# Mutating a minibinder against a Micrococcales phosphatase-domain protein

The target was a phosphotyrosine protein phosphatase I domain-containing protein from Micrococcales.

Target sequence: MSRRSRRSVPPVAVLTVCTGNICRSPLAEQMLRMRLRDDPRFEIGSAGLHAVVGAPMDPDAATQLRAHGGDPAGLIGEQLADEHADAADLILTMTRGQRDEVVRRHPRAARRTFTLAEFAALAGSGDIDRAADPRAVIDQAGRSRSTVRLTEDQDVPDPIDATAEVHAVVASQIVGLVDTIVRTLR

Starting binder sequence: MRRPTTPEAEAFYELNKKMVERGEFEDYLKKLIPKHLRYILRTFGALDPDGVEVIRKVRRELERQR

Modelled complex:
């Protein structure tokens, strides 16, 4: 039984972030939107730390989004600004370096900024009460951050200028992490 | 004739063409990091010829400044 209504509680704002906002973060954004489409508690967006502003999704990344059932039409690169960081309840970056840069530029977002892999691991741990509302889950993940140790191979690498095969591997990695995250937030 | 081969390439071709016509493309490109300048030139190959020249000019300027 839901404890919320759309009128009385604003949606949980989830922001995916990579560098250019044309390969990784739009794919993560669209996968989250698709997996959560029937859940009014969430709003999903994306931005880039050094965005290719106004540019469409990368054609090879768009091919991967289509292969996973998404639609790249209308997606454009958007620069991460203070307004995005302040409005987001959860910021999900592709790499540890990106997480650290978000926090340097927007220190108030530190407790709610994670890599995809980091949040998936924390959200799946026994330390998180999954019956809690999503904001409480995010807050618990932030408090439990030290329980997860990440390695370089858990970062989602930049597929820009890479082969179609690399794009496919990166896309599959993102989809798997998103599926884990959604199971926890629902 | 240089024509976009994907919807994404077509969308970017129209964007860069409009910015070139309005004299806005150089300032747009100067806000980008160098690897994205190289990416645009290689990935969206159906660019307006004047737009290609602006990209190359900005790239050379940024490389000189390091």
């Amino acid at each position: 039984m839901s404890r919320r209504s759309r009128r009385s509680v604003p949606p949980v704002a989830v922001l995916t972030v990579c560098t250019g906002n044309i390969c990784r973060s739009p794919l993560a954004e669209q996968m989250l939107r698709m997996r959560l489409r029937d859940d009014p508690r969430f709003e999903i967006g994306s931005a880039g730390l050094h965005a290719v502003v106004g540019a469409p999704m990368d054609p090879d990344a768009a091919t991967q989004l289509r292969a996973h059932g998404g639609d790249p039409a209308g997606l454009i690169g958007e620069q991460l600004a203070d307004e995005h960081a302040d409005a987001a309840d959860l910021i999900l970056t592709m790499t540890r370096g990106q997480r650290d840069e978000v926090v340097r530029r927007h220190p108030r977002a530190a407790r709610r900024t994670f890599t995809l892999a980091e949040f998936a691991a924390l959200a799946g741990s026994g330390d998180i009460d999954r019956a809690a509302d999503p904001r409480a889950v995010i807050d618990q993940a932030g408090r439990s951050r030290s329980t997860v140790r990440l390695t370089e191979d858990q970062d989602v690498p930049d597929p820009i200028d890479a082969t179609a095969e690399v794009h496919a591997v990166v896309a599959s990695q993102i989809v798997g992490l998103v599926d884990t995250i959604v199971r926890t937030l629902r | 004739m240089r024509r976009p081969t994907t919807p994404e390439a077509e969308a970017f071709y129209e964007l860069n063409k409009k910015m070139v016509e309005r004299g806005e493309f150089e300032d747009y490109l100067k806000k980008l990091i160098p690897k994205h300048l190289r990416y645009i030139l290689r990935t969206f190959g159906a660019l307006d010829p004047d737009g290609v020249e602006v990209i190359r000019k900005v790239r050379r300027e940024l490389e000189r400044q390091r």

None of these binders was made or assayed; all structures and binding effects are predictions.

## Trial 1: Y28P and Y39G

The predicted consequence of Y28P with Y39G was greatly weakened binding relative to the start, the initial running best. Binder Tyr28, in helix 2, had rested on target Val53 and hydrogen-bonded to its backbone. Binder Tyr39, in helix 3, had lain against target Ile22, Asp58 and Ile160, with a hydrogen bond to Asp58. The variant could not be placed reliably on the target. Losing both rings and introducing two poor helix formers could each have contributed.

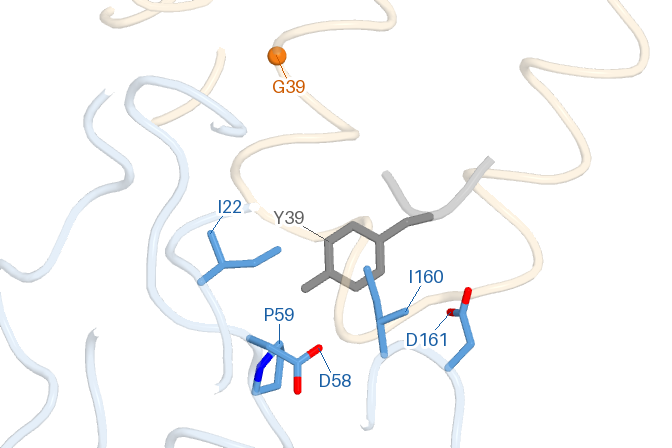
Y39G overlaid on the earlier pose, with the old side chain gray, the new residue orange, and target residues including Ile22, Asp58 and Ile160 blue. Dashes in these pictures mark polar contacts in a single prediction; some don't hold up in repeat predictions, and the text doesn't count them.

## Trial 2: R42P

Consider R42P: relative to the running best, predicted affinity was sharply lowered. Binder Arg42, in helix 3, had formed a salt bridge with target Asp161, and the variant had no dependable binding mode. Proline lacks both the charge and a backbone amide hydrogen, so it may also have distorted the helix.

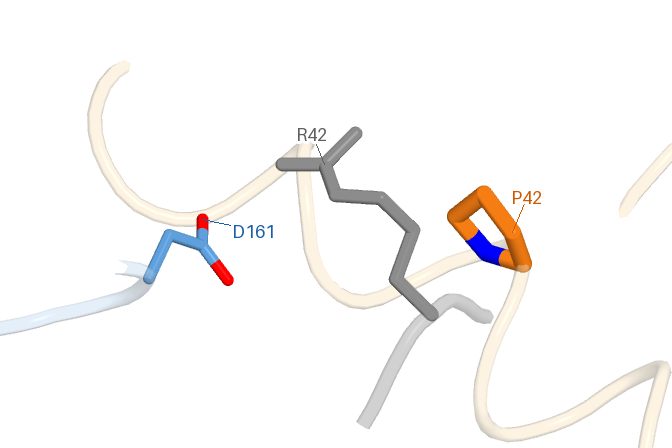
R42P overlaid on the earlier pose, beside target Asp161.

## Trial 3: F12I and L15D

When F12I and L15D were introduced into the running best, modelled binding declined steeply. In binder helix 1, Phe12 had covered target Ala55 and Pro56, while Leu15 had no consistent partner. The variant's placement was uncertain. Either the missing ring or aspartate's charge and low helix propensity could have been responsible.

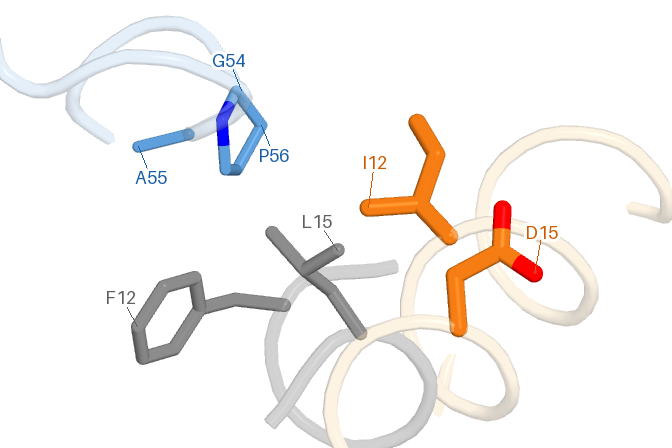
F12I and L15D overlaid on the earlier pose, with target Gly54, Ala55 and Pro56.

## Trial 4: E8A and F12I

Here E8A and F12I were examined together, and computed binding was greatly diminished. Binder Glu8, a helical turn from Phe12, had only grazed target Pro56. No trustworthy complex emerged. Two losses sharing F12I suggested that the ring mattered, although neither isolated it.

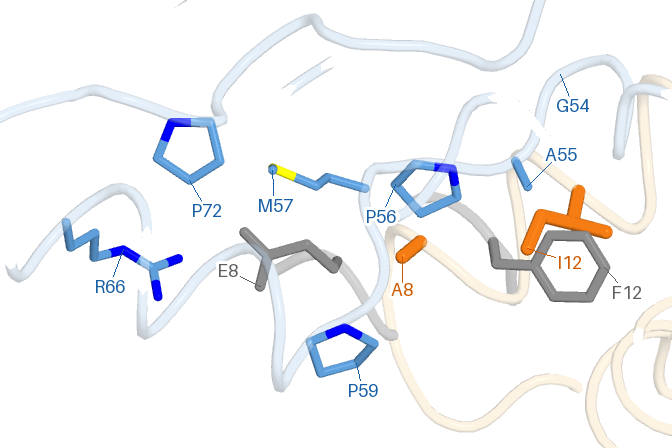
F12I and E8A, with target residues including Ala55, Pro56 and Met57.

## Trial 5: Y28E and Y39R

The Y28E and Y39R variant was predicted to be a far worse binder than the running best. Flexible, charged side chains replaced the binder tyrosines that had met target Val53, Ile22 and Ile160, and no reliable arrangement was found. Arginine might in principle pair with target Asp58, but the paired substitutions probably suited these nonpolar surfaces poorly.

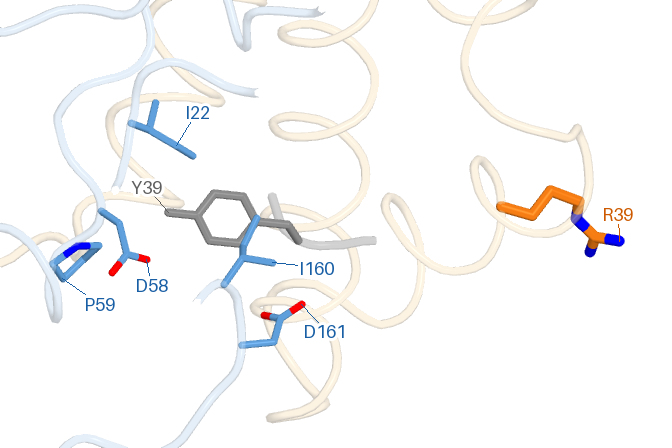
Y39R overlaid on the earlier pose, near target Ile22, Asp58 and Ile160.

## Trial 6: E8L

Following E8L, predicted binding was reduced. Where binder Glu8 had brushed target Pro56, leucine settled against Pro56 and Gly74. However, binder Tyr39 lost its packing against target Asp58, and binder Thr43 left target Pro59. The local gain apparently came at a cost to helix 3, and the start remained the running best.

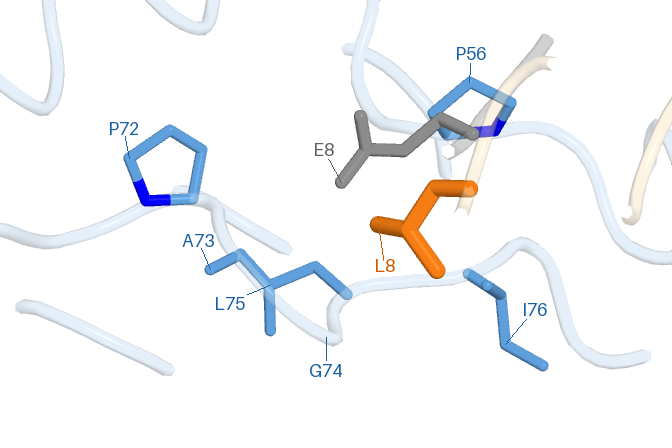
E8L near target Pro56, Gly74 and Ile76, with the old binder overlaid on the new pose.

## Trial 7: I33E

The computed consequence of I33E was greatly strengthened binding. In the binder loop before helix 3, Ile33 had leaned on target His50, whereas glutamate only skimmed target Thr19. Elsewhere, binder Phe12 and Leu15 gained contacts with target Val52 and Val53, respectively, and binder Lys35 approached the similarly charged target Arg24. Binder Thr43 and Phe44 left target Pro59 and Pro56.

Since glutamate itself touched so little, removing the branched isoleucine may have let the binder settle more favorably against the two valines. This variant became the running best.

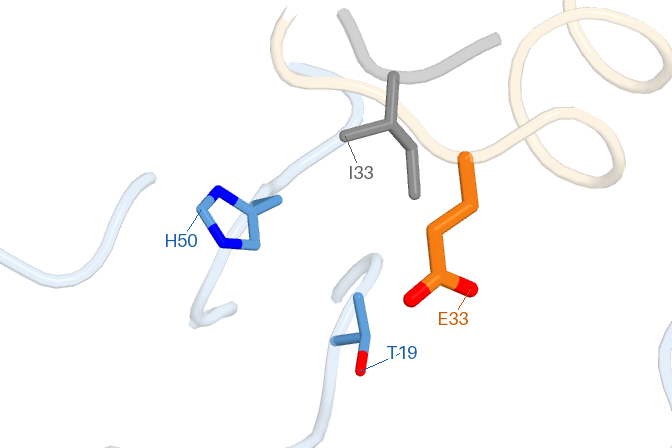
I33E, with target Thr19 and His50.

## Trial 8: A9E and G45L

Consider A9E with G45L: predicted affinity was raised above that of the running best. Binder position 9, in helix 1, grazed target Pro56 before and after, while position 45, in helix 3, had no lasting target contact in either form. The contacts did not explain the gain. Replacing glycine might have steadied the helix, but neither mutation was tried alone. Both were carried forward.

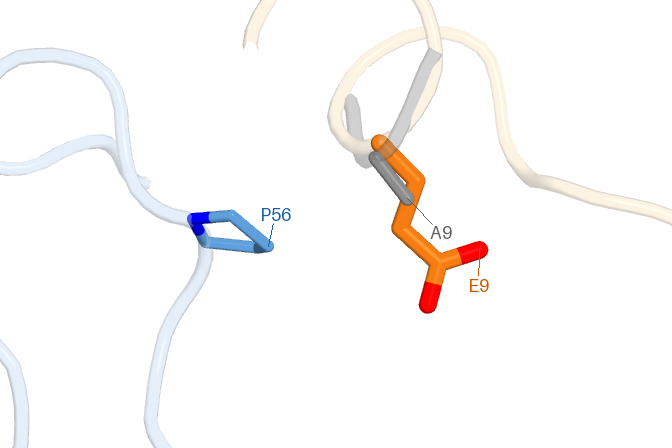
A9E beside target Pro56.

## Trial 9: F12I and K35G

When F12I and K35G entered the running best, predicted binding declined. Binder Ile12 kept phenylalanine's contacts with target Gly54, Ala55 and Pro56 but missed Val52. Binder Lys35, in helix 3, had lain along target Asp158 and Ile160, forming a salt bridge with the former; glycine scarcely reached Ile160 and Asp161.

Binder Glu8 also lost its packing and hydrogen bond with target Gly74. New contacts, including binder Met19 with target Val53, evidently did not compensate, and the pair was dropped.

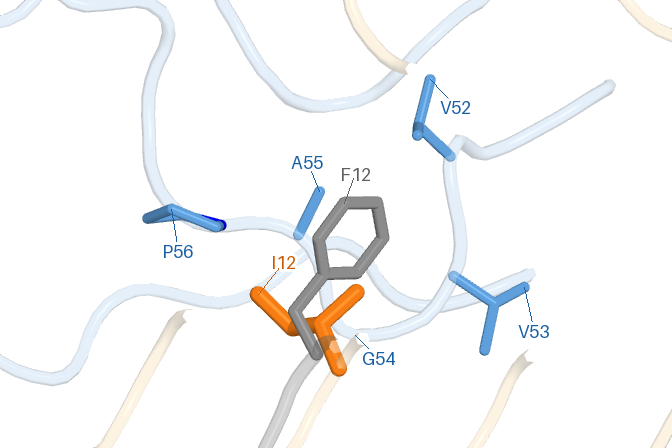
F12I, with target residues Val52 through Pro56.

## Trial 10: K31I and L32S

Here K31I and L32S were examined, and modelled binding was severely diminished. Binder position 31, in helix 2, touched target His50 lightly either way. In the adjoining loop, serine gave up Leu32's faint contacts with target His50 and Ala51. Binder Phe12 and Glu33 even gained packing against target Val53 and Thr19, so the contacts hardly explained so large a loss. Leucine may have helped shape the loop.

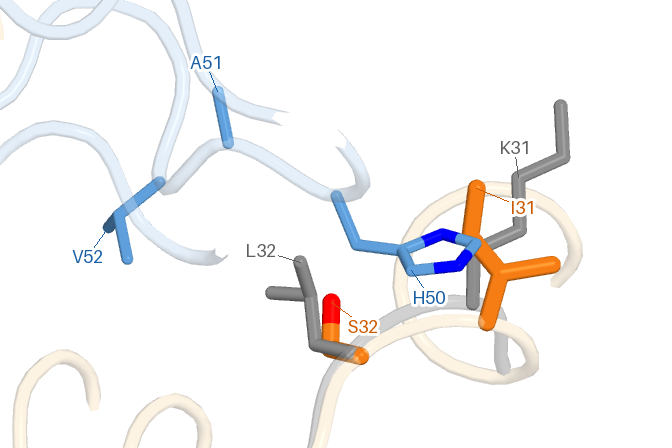
K31I and L32S, with target His50, Ala51 and Val52.

## Trial 11: Y39M

The Y39M variant was computed to bind the target less well than the running best. Binder Tyr39 had spanned target Ile22, Val52, Ala55, Asp58 and Ile160 and hydrogen-bonded to the backbone of Pro56. Methionine retained only the two isoleucines, and binder His36 lost target Gly20. Hydrophobicity alone seemed insufficient at a site that accommodated a broad ring and a hydroxyl.

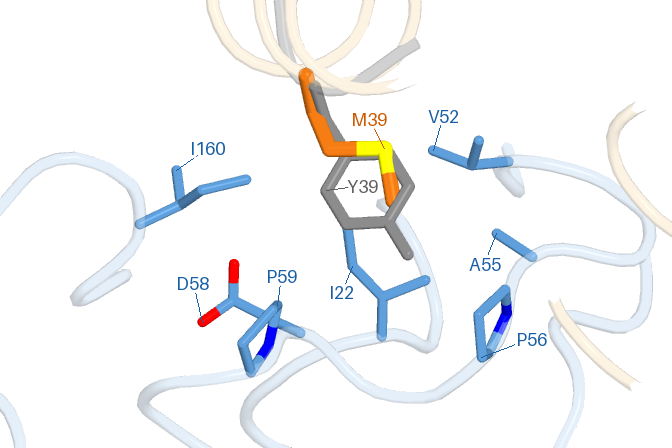
Y39M among target residues including Ile22, Val52, Pro56 and Ile160.

## Trial 12: Y13F

Following Y13F, predicted binding was enhanced. Neither ring at this position in binder helix 1 made persistent contact with the target, so any benefit of removing the hydroxyl was presumably indirect, perhaps through the binder's own packing. The mutation joined the running best.

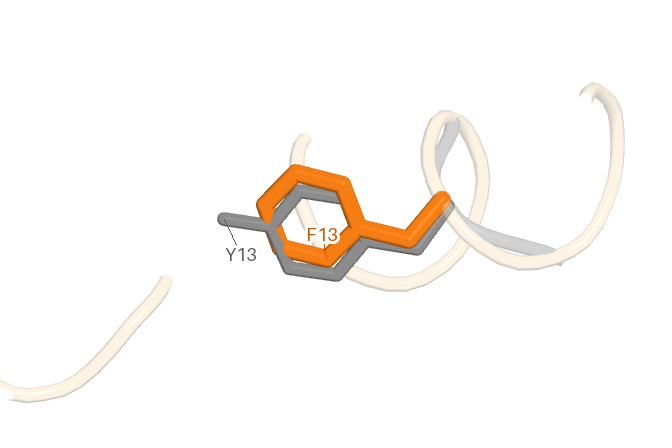
Y13F, with no target residue near enough to draw.

## Trial 13: E33A and K35E

The predicted consequence of E33A with K35E was essentially preserved binding. Binder Ala33 gave up a light touch on target Thr19. Binder Glu35 still lay against target Ile160, but faced Asp158 with a like charge in place of a salt bridge. That bridge therefore appeared dispensable, perhaps because lysine had also been repelled by target Arg24. The running best was unchanged.

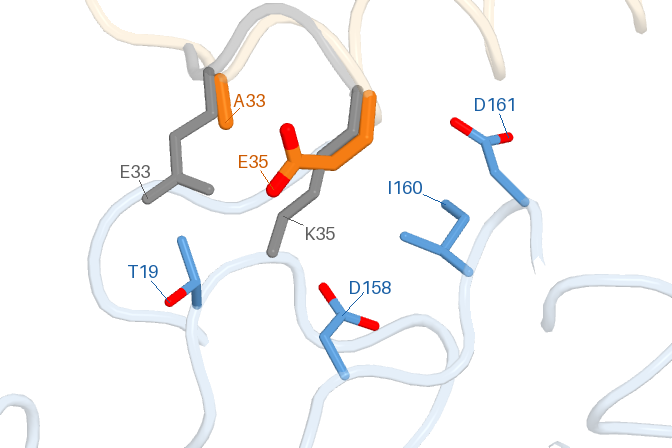
K35E and E33A, with target Thr19, Asp158, Ile160 and Asp161.

## Trial 14: E33S

Consider E33S: computed affinity was neither appreciably raised nor lowered. Serine lost the marginal contact with target Thr19, while binder Lys35 moved away from target Arg24 and stopped packing against Asp158. This supported the inference that I33E had helped mainly by removing isoleucine. Glutamate was retained.

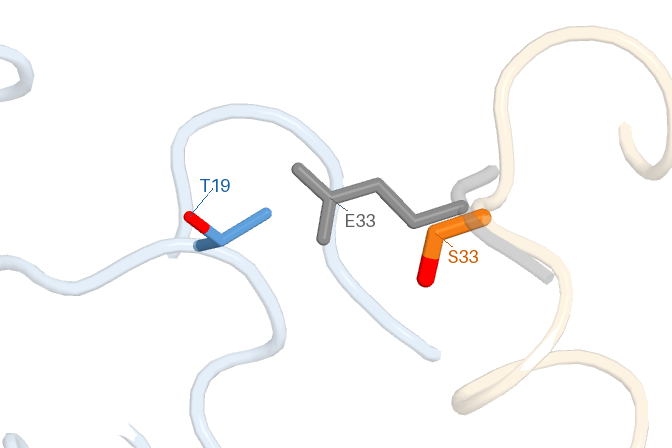
E33S beside target Thr19.

## Trial 15: E26D and K57S

When E26D and K57S were introduced, predicted binding held about steady. These binder positions, in helices 2 and 4, had no regular target partners before or after, which probably explained their tolerance. Neither mutation was kept.

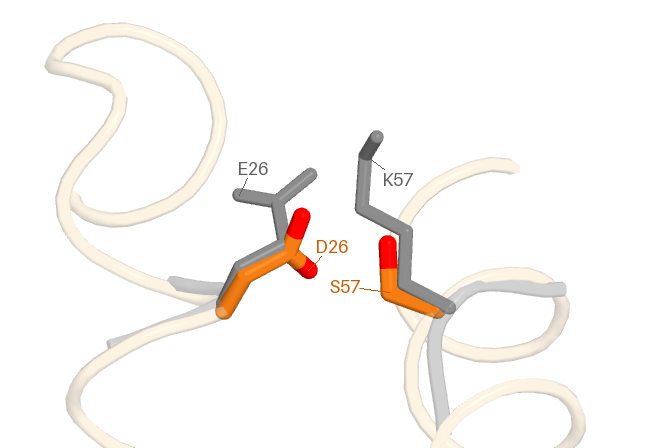
E26D and K57S, with no target residue within drawing range.

## Trial 16: E53P

Here E53P was examined, and modelled binding was largely unaffected. Neither glutamate nor proline at this site in binder helix 4 engaged the target. In contrast to R42P, any distortion presumably spared the interface. The mutation was not adopted.

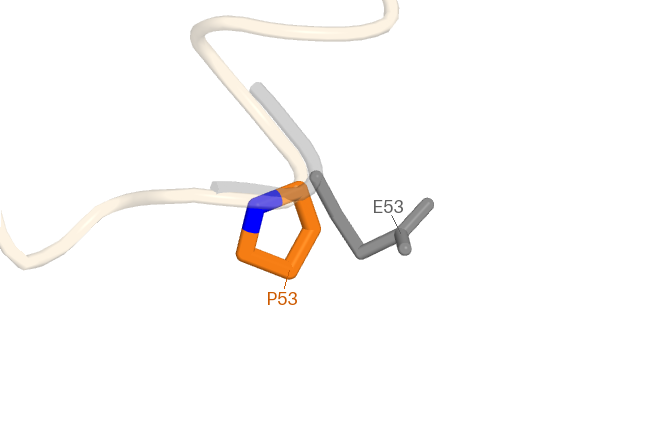
E53P, with no target residue close enough to show.

## The overall best design

The best design carried A9E, Y13F, I33E and G45L, and was predicted to bind far better than the start, with a confidently modelled interface.

Final binder sequence: MRRPTTPEEEAFFELNKKMVERGEFEDYLKKLEPKHLRYILRTFLALDPDGVEVIRKVRRELERQR

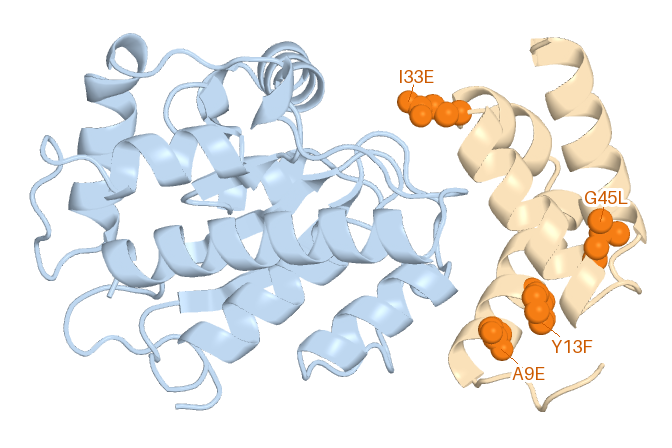
The final complex, with the target pale blue, the binder pale orange, and side chains differing from the start as orange spheres.

## What this target wants from a binder

The predictions favored aromatic and aliphatic side chains along the target loop from Val52 to Pro56. Binder Tyr39 was the clearest case, combining broad packing with a backbone hydrogen bond. Binder Phe12 and Tyr28 also appeared important, though they were only mutated alongside other residues. Binder Leu15, His36 and Ile40 completed this surface, and Leu32 met target His50.

At the edges, the favored design paired binder Arg38 and Arg42 with target Asp161 and hydrogen-bonded binder Glu8 to the backbone of target Gly74. Binder position 33 did better with glutamate or serine than with isoleucine, while at position 35 a side chain reaching target Ile160 may have mattered more than its charge. Beyond the main contacts, the predictions favored binder Phe13 and the combination of Glu9 with Leu45.

They disfavored stripping the binder's interface rings, placing leucine at position 8 or proline at position 42, and replacing Lys31 and Leu32 together with isoleucine and serine.